# Shaping a minibinder for a YwqK family antitoxin

The target is a YwqK family antitoxin from a toxin-antitoxin system of Candidatus Thioglobus sp. Its binding site lies mostly on beta strands, with a few loop residues, and mixes hydrophobic and charged side chains.

Target sequence: MKKSIRKSIFFGLIILGVSFQTLADSAKTYFPTGEVEQVRERIDGKLSKRINYDKTGRITKILEYANDKQEKLTVYYDSGSIKGVGEVTNGKVSKSTFYYENGKIKRIVEAVNGKKLKATNYHKNGEIKSIKNY

The binder has 87 residues and meets the site with two helices and a loop.

Starting sequence: MEEEIKELLEELIDMMDLLGVTPEGEYDKNSSDFGSLQYTAKQWLEDIVEFAENEEIKEIAKEAMENAEDYNQALVDVYQALKEKLQ

Modelled complex:
């Protein structure tokens, strides 16, 4: 039984009074040719994701947020495989992982408080190409 | 120097892709994430200045950071300058 749902429904009418259409209109941007360019998603009224698309409707980039701050960035190849992931800690990128289109790791860069600590590069076959410590 | 440039060009392409910057210098200054990503771009340029083996490469990065409108443009400027040196 879900008693709290009925109270949530009543609370939902209050949310509609908070300019629901304005939030929906600001949730998307469009290419000049009319296709969706970016979608913004919110959870509990706070920005959670920005999803970028190309003109054919493929996802090119996802930005993820927590407490209105960027937490993770993912970029994609045209094929849909992951090209790179940037992870953010305290407003600074703490780890960047790059991939070959075949899905294997190309490079990992680790940083603490904005200072690069280590970079590991890989060959396409998965073998380590180089390691640099900073 | 030629091998270091080739490695940096690969790293710069990957970084620019992550930041949404093309090697041709196209990017969105009006995006809501532009300001926060400037710090990331800056730290990567500072890494080139600090860790590049070749002094001319260091100077290219320093000049780009001093002269460009923003750090995304500075990355593009470094990329283009290094690419030209391979030609």

All structures and binding outcomes here are computed, not measured. Each design mutates the template, meaning the best binder so far.

## 1. Leu18 and Asp33

Problem: The binder's Leu18 rests against target Leu73, Gly84 and Phe98, and its Asp33 against target Leu63. Does mutating leucine 18 to serine and aspartate 33 to methionine help, hinder or do neither?

Solution: It hinders predicted binding severely, leaving no reliable pose. Serine may give up hydrophobic packing, but the two mutations' effects cannot be separated.

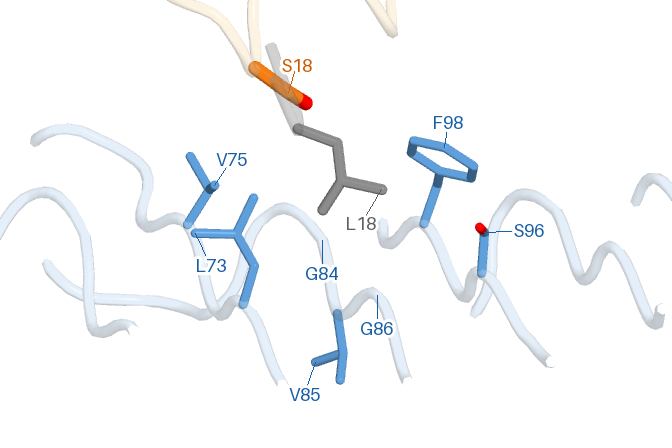
Leucine 18 to serine near target Leu73 and Phe98, with the old side chain gray, the new one orange and target residues blue. Here and below, any dashes link polar atoms that lie close in one sampled model; the text counts only contacts that most of the models share.

## 2. Glu11 and Leu18

Problem: Binder Glu11 grazes target Arg107, while Leu18 sits on the target's Leu73 and Phe98. Which way does binding move with glutamate 11 to threonine plus leucine 18 to isoleucine?

Solution: Sharply downward in the prediction, with no convincing pose. Isoleucine branches nearer the backbone and may fit poorly, though the threonine could also be responsible.

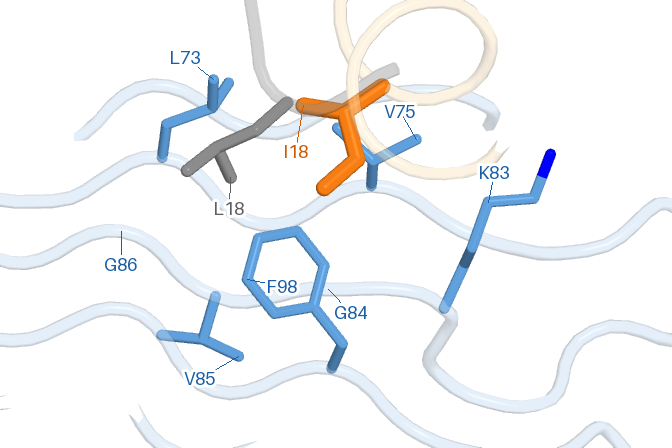
Leucine 18 to isoleucine near target Leu73, Val75 and Phe98.

## 3. Asp33

Problem: Binder Asp33 lies against target Leu63. Would aspartate 33 to glutamate be preferred over the template?

Solution: Yes, it is predicted to bind better and becomes the template. Glu33 forms a salt bridge with target Lys61; in this setting, the longer side chain may ease that pairing.

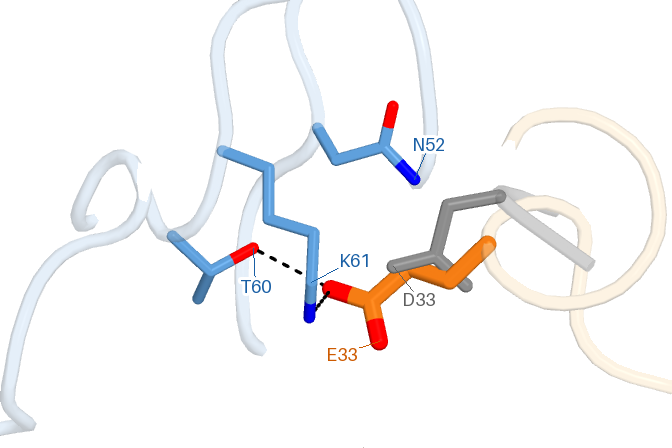
Aspartate 33 to glutamate near target Asn52 and Lys61, with the old binder overlaid on the new pose.

## 4. Gln43

Problem: Gln43, on the binder's second helix, brushes target Lys92 and Val93. Does glutamine 43 to phenylalanine weaken binding?

Solution: Yes, predicted binding falls steeply, and no trustworthy pose emerges. A rigid ring may not fit where a flexible, polar side chain does.

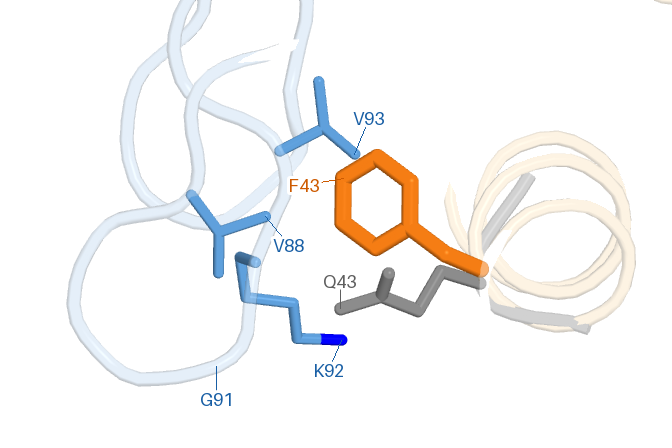
Glutamine 43 to phenylalanine, overlaid on the earlier pose near target Lys92 and Val93.

## 5. Glu7

Problem: Glu7, on the binder's first helix, only just reaches target Lys132. What is the verdict on glutamate 7 to threonine: help, hindrance or neither?

Solution: Neither, by the prediction, so the template stays. Thr7 makes no lasting contact, suggesting that the original one contributes little.

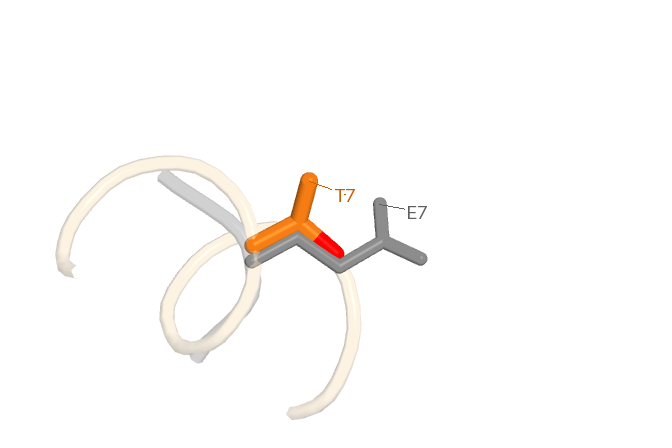
Glutamate 7 to threonine, with no target residue close enough to draw.

## 6. Leu37

Problem: Leu37, on the binder's second helix, lightly contacts target Lys61 and Leu73. Where does binding go with leucine 37 to alanine?

Solution: Downward, as modelled. Ala37 holds no steady contact and the binder shifts, gaining a salt bridge from its Glu33 to target Arg50. Leucine's bulk may help seat the helix.

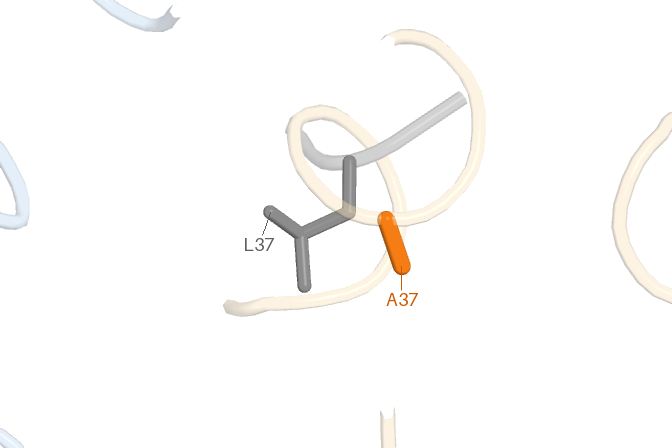
Leucine 37 to alanine, with the old binder overlaid on the new pose.

## 7. Leu18

Problem: Binder Leu18 nestles against target Val75, Gly84 and Phe98. Would leucine 18 to tryptophan be the preferred design?

Solution: No, the template is predicted to bind far better. The variant cannot be placed confidently, probably because tryptophan is too large for this patch. Hydrophobicity alone seems insufficient.

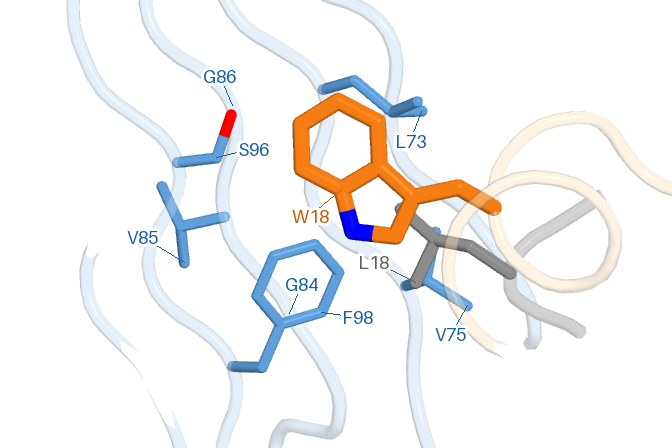
Leucine 18 to tryptophan near target Val75, Gly84 and Phe98.

## 8. Asp47

Problem: Asp47, on the binder's second helix, skims the target's loop residue Gly114. Does aspartate 47 to asparagine weaken binding?

Solution: No, it strengthens predicted binding and is carried forward. Asn47 hydrogen-bonds to the Gly114 backbone, and binder Ser32 gains a hydrogen bond to target Asn52. Unlike aspartate, asparagine can donate a hydrogen bond to a backbone carbonyl, which may explain the gain.

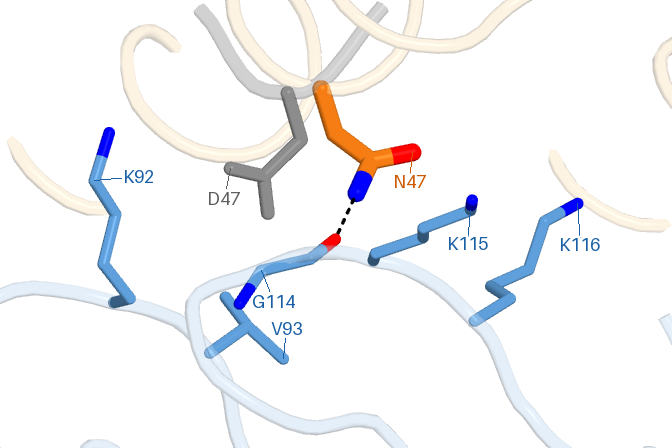
Aspartate 47 to asparagine near target Gly114, Lys115 and Lys116.

## 9. Asp14

Problem: Binder Asp14 touches target Phe98 and forms salt bridges with target Lys106 and Arg107. Is aspartate 14 to tyrosine a help, a hindrance or neither?

Solution: A predicted hindrance. In a shifted pose, Tyr14 contacts target Leu73, Val85, Gly86 and Phe98 and hydrogen-bonds to the Gly86 backbone. These contacts apparently cannot replace aspartate's charge pairing, even though binder Glu7 and Glu10 take over its basic partners.

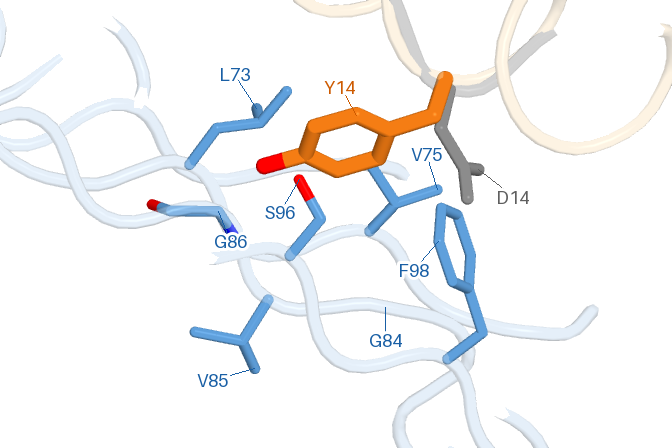
Aspartate 14 to tyrosine near target Gly86 and Phe98, with the old binder overlaid on the new pose.

## 10. Trp44

Problem: Trp44, on the binder's second helix, makes glancing contact with target Val93. Which way does tryptophan 44 to tyrosine move binding?

Solution: Nowhere; predicted binding stays about level, and the template stands. Tyr44 finds no steady partner, so the larger ring probably adds little.

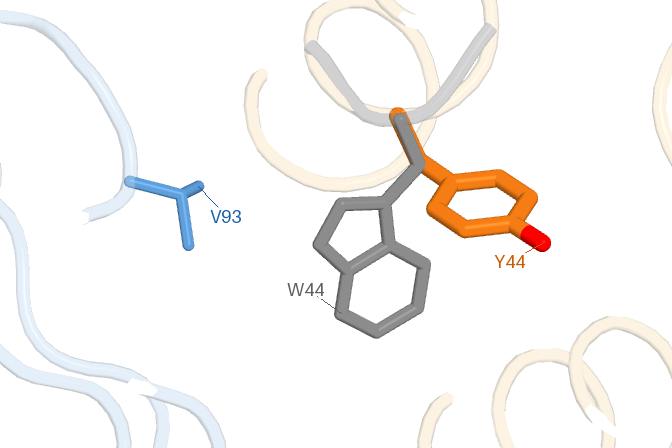
Tryptophan 44 to tyrosine near target Val93.

## 11. Trp44 again

Problem: Binder Trp44 still grazes target Val93. Would tryptophan 44 to phenylalanine be preferred?

Solution: No, neither design is expected to bind better. Phe44 also lacks a stable contact, and binder Glu33 loses its hydrogen bond to target Asn52. The choice of aromatic ring seems unimportant here.

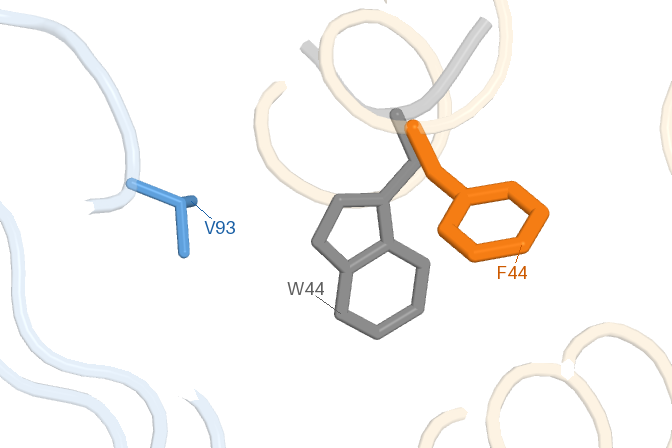
Tryptophan 44 to phenylalanine near target Val93.

## 12. Ser32

Problem: Ser32, in the binder's loop, hydrogen-bonds to target Glu37 and Asn52 and touches target Gln38. Does serine 32 to glutamate weaken binding?

Solution: No, computed binding improves, making this the template. Glu32 lies against target Gln38 and Arg50, while binder Leu18 gains packing with target Leu73 and Val85. Attraction to the arginine may outweigh the lost hydrogen bonds.

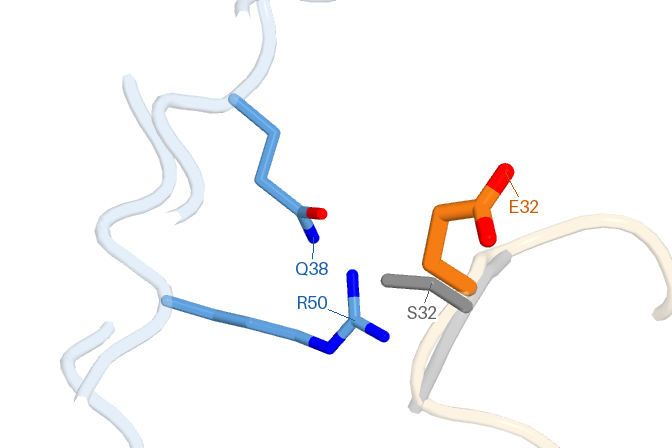
Serine 32 to glutamate near target Gln38 and Arg50, with the old binder overlaid on the new pose.

## 13. Glu32

Problem: Binder Glu32 now leans on target Gln38 and Arg50. Does glutamate 32 to glycine help, hinder or do neither?

Solution: It hinders modelled binding. Gly32 keeps only a faint contact with Arg50. Removing the side chain probably costs packing and charge attraction, and may loosen the loop.

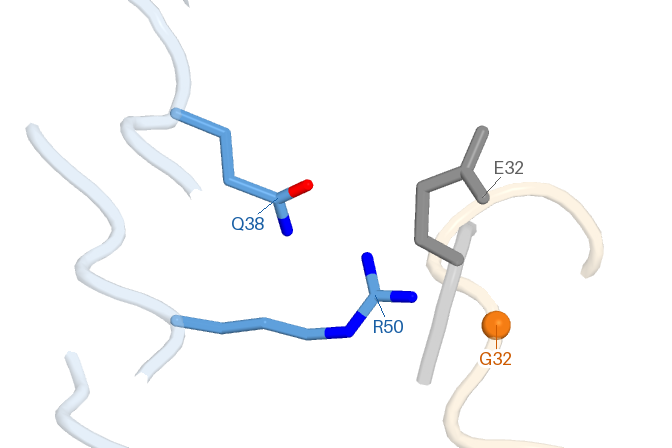
Glutamate 32 to glycine near target Gln38 and Arg50.

## 14. Thr40 and Trp44

Problem: Binder Thr40 brushes target Val88 and Val93, and binder Trp44 skims target Val93, Ser96 and Val109. Which direction does binding take with threonine 40 to phenylalanine plus tryptophan 44 to glutamate?

Solution: Upward in the prediction, and both mutations join the template. Phe40 covers target Leu73, Gly86, Val88 and Val93, while Glu44 forms a salt bridge with target Lys116. Binder Glu32 also gains salt bridges to target Arg40 and Arg50. A ring on a hydrophobic surface and an acid beside a lysine both plausibly help, but neither can be credited alone.

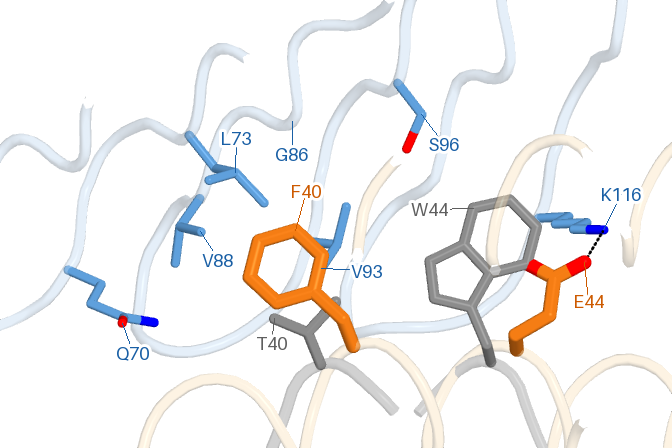
Threonine 40 to phenylalanine and tryptophan 44 to glutamate near target Leu73, Val88, Val93 and Lys116.

## 15. Glu33

Problem: Binder Glu33 hydrogen-bonds to target Gln38 and Asn52, pairs with target Lys61 and touches target Leu63. Would glutamate 33 to aspartate be preferred?

Solution: No, the predictions are about equal, so glutamate stays. Asp33 keeps those contacts and adds a salt bridge to target Arg50. Glutamate's advantage in design 3 apparently depends on the surrounding sequence and pose.

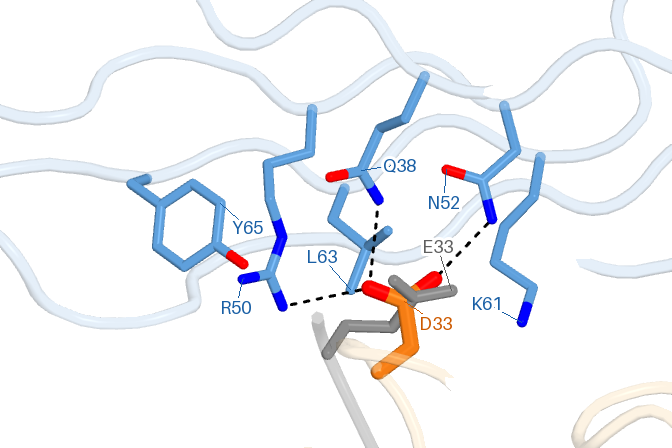
Glutamate 33 to aspartate near target Gln38, Arg50, Asn52 and Lys61.

## 16. Asn30

Problem: Asn30, in the binder's loop, has no consistent target contact. Does asparagine 30 to aspartate weaken binding?

Solution: No, predicted binding looks unaffected, and the template is unchanged. Asp30 also has no steady partner, so its charge probably matters little.

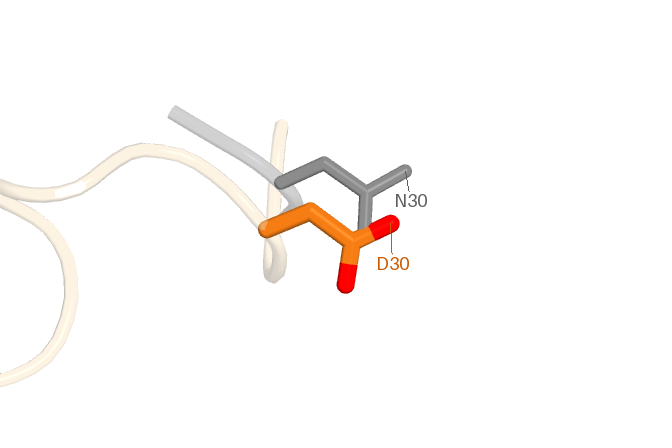
Asparagine 30 to aspartate, with no target residue close enough to draw.

## 17. Ser36

Problem: Ser36, on the binder's second helix, lightly touches target Tyr65 and Gln70. Is serine 36 to phenylalanine a help, a hindrance or neither?

Solution: Neither, as computed, so it is not kept. Phe36 contacts target Leu63, Gln70, Glu71, Lys72 and Val88, but binder Glu33 loses its hydrogen bonds to target Gln38 and Asn52. The gains and losses may cancel.

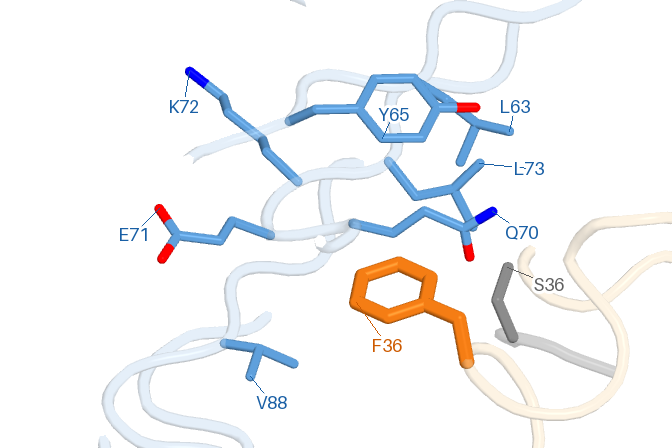
Serine 36 to phenylalanine near target Leu63, Gln70 and Val88.

## What the target wants

The best binder is design 14, predicted to bind far better than the start, with a confidently modelled interface. It carries serine 32 to glutamate, aspartate 33 to glutamate, threonine 40 to phenylalanine, tryptophan 44 to glutamate and aspartate 47 to asparagine.

Final sequence: MEEEIKELLEELIDMMDLLGVTPEGEYDKNSEEFGSLQYFAKQELENIVEFAENEEIKEIAKEAMENAEDYNQALVDVYQALKEKLQ

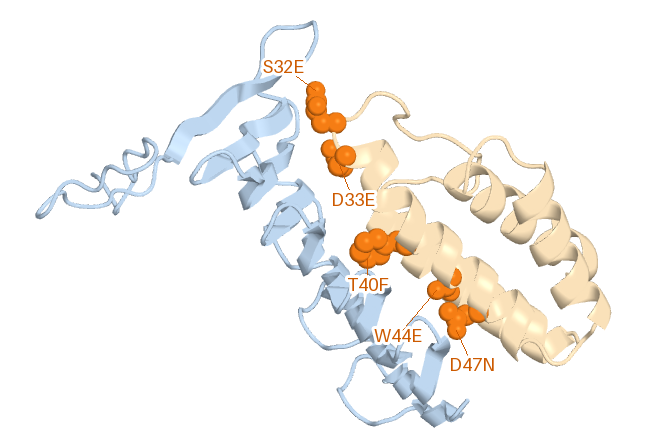
The final complex, with the target pale blue, the binder pale orange and side chains that differ from the start as orange spheres.

The predictions favor well-fitted hydrophobic side chains on the target's strands: binder Leu18 against target Leu73, Val75 and Phe98, and binder Phe40, tested only alongside Glu44, against target Val88 and Val93.

Around these, they favor acids facing the target's basic residues: Asp14 by target Lys106 and Arg107, Glu32 by target Arg40 and Arg50, and Glu44 by target Lys116. In the final setting, either acid serves at binder position 33, by target Lys61. The binder's amides Gln43 and Asn47 suit the target's backbone.

The predictions argue against tryptophan at binder position 18, phenylalanine at 43, tyrosine at 14, alanine at 37 and glycine at 32. Serine and isoleucine at 18 are also suspect, though each is tested only alongside another mutation.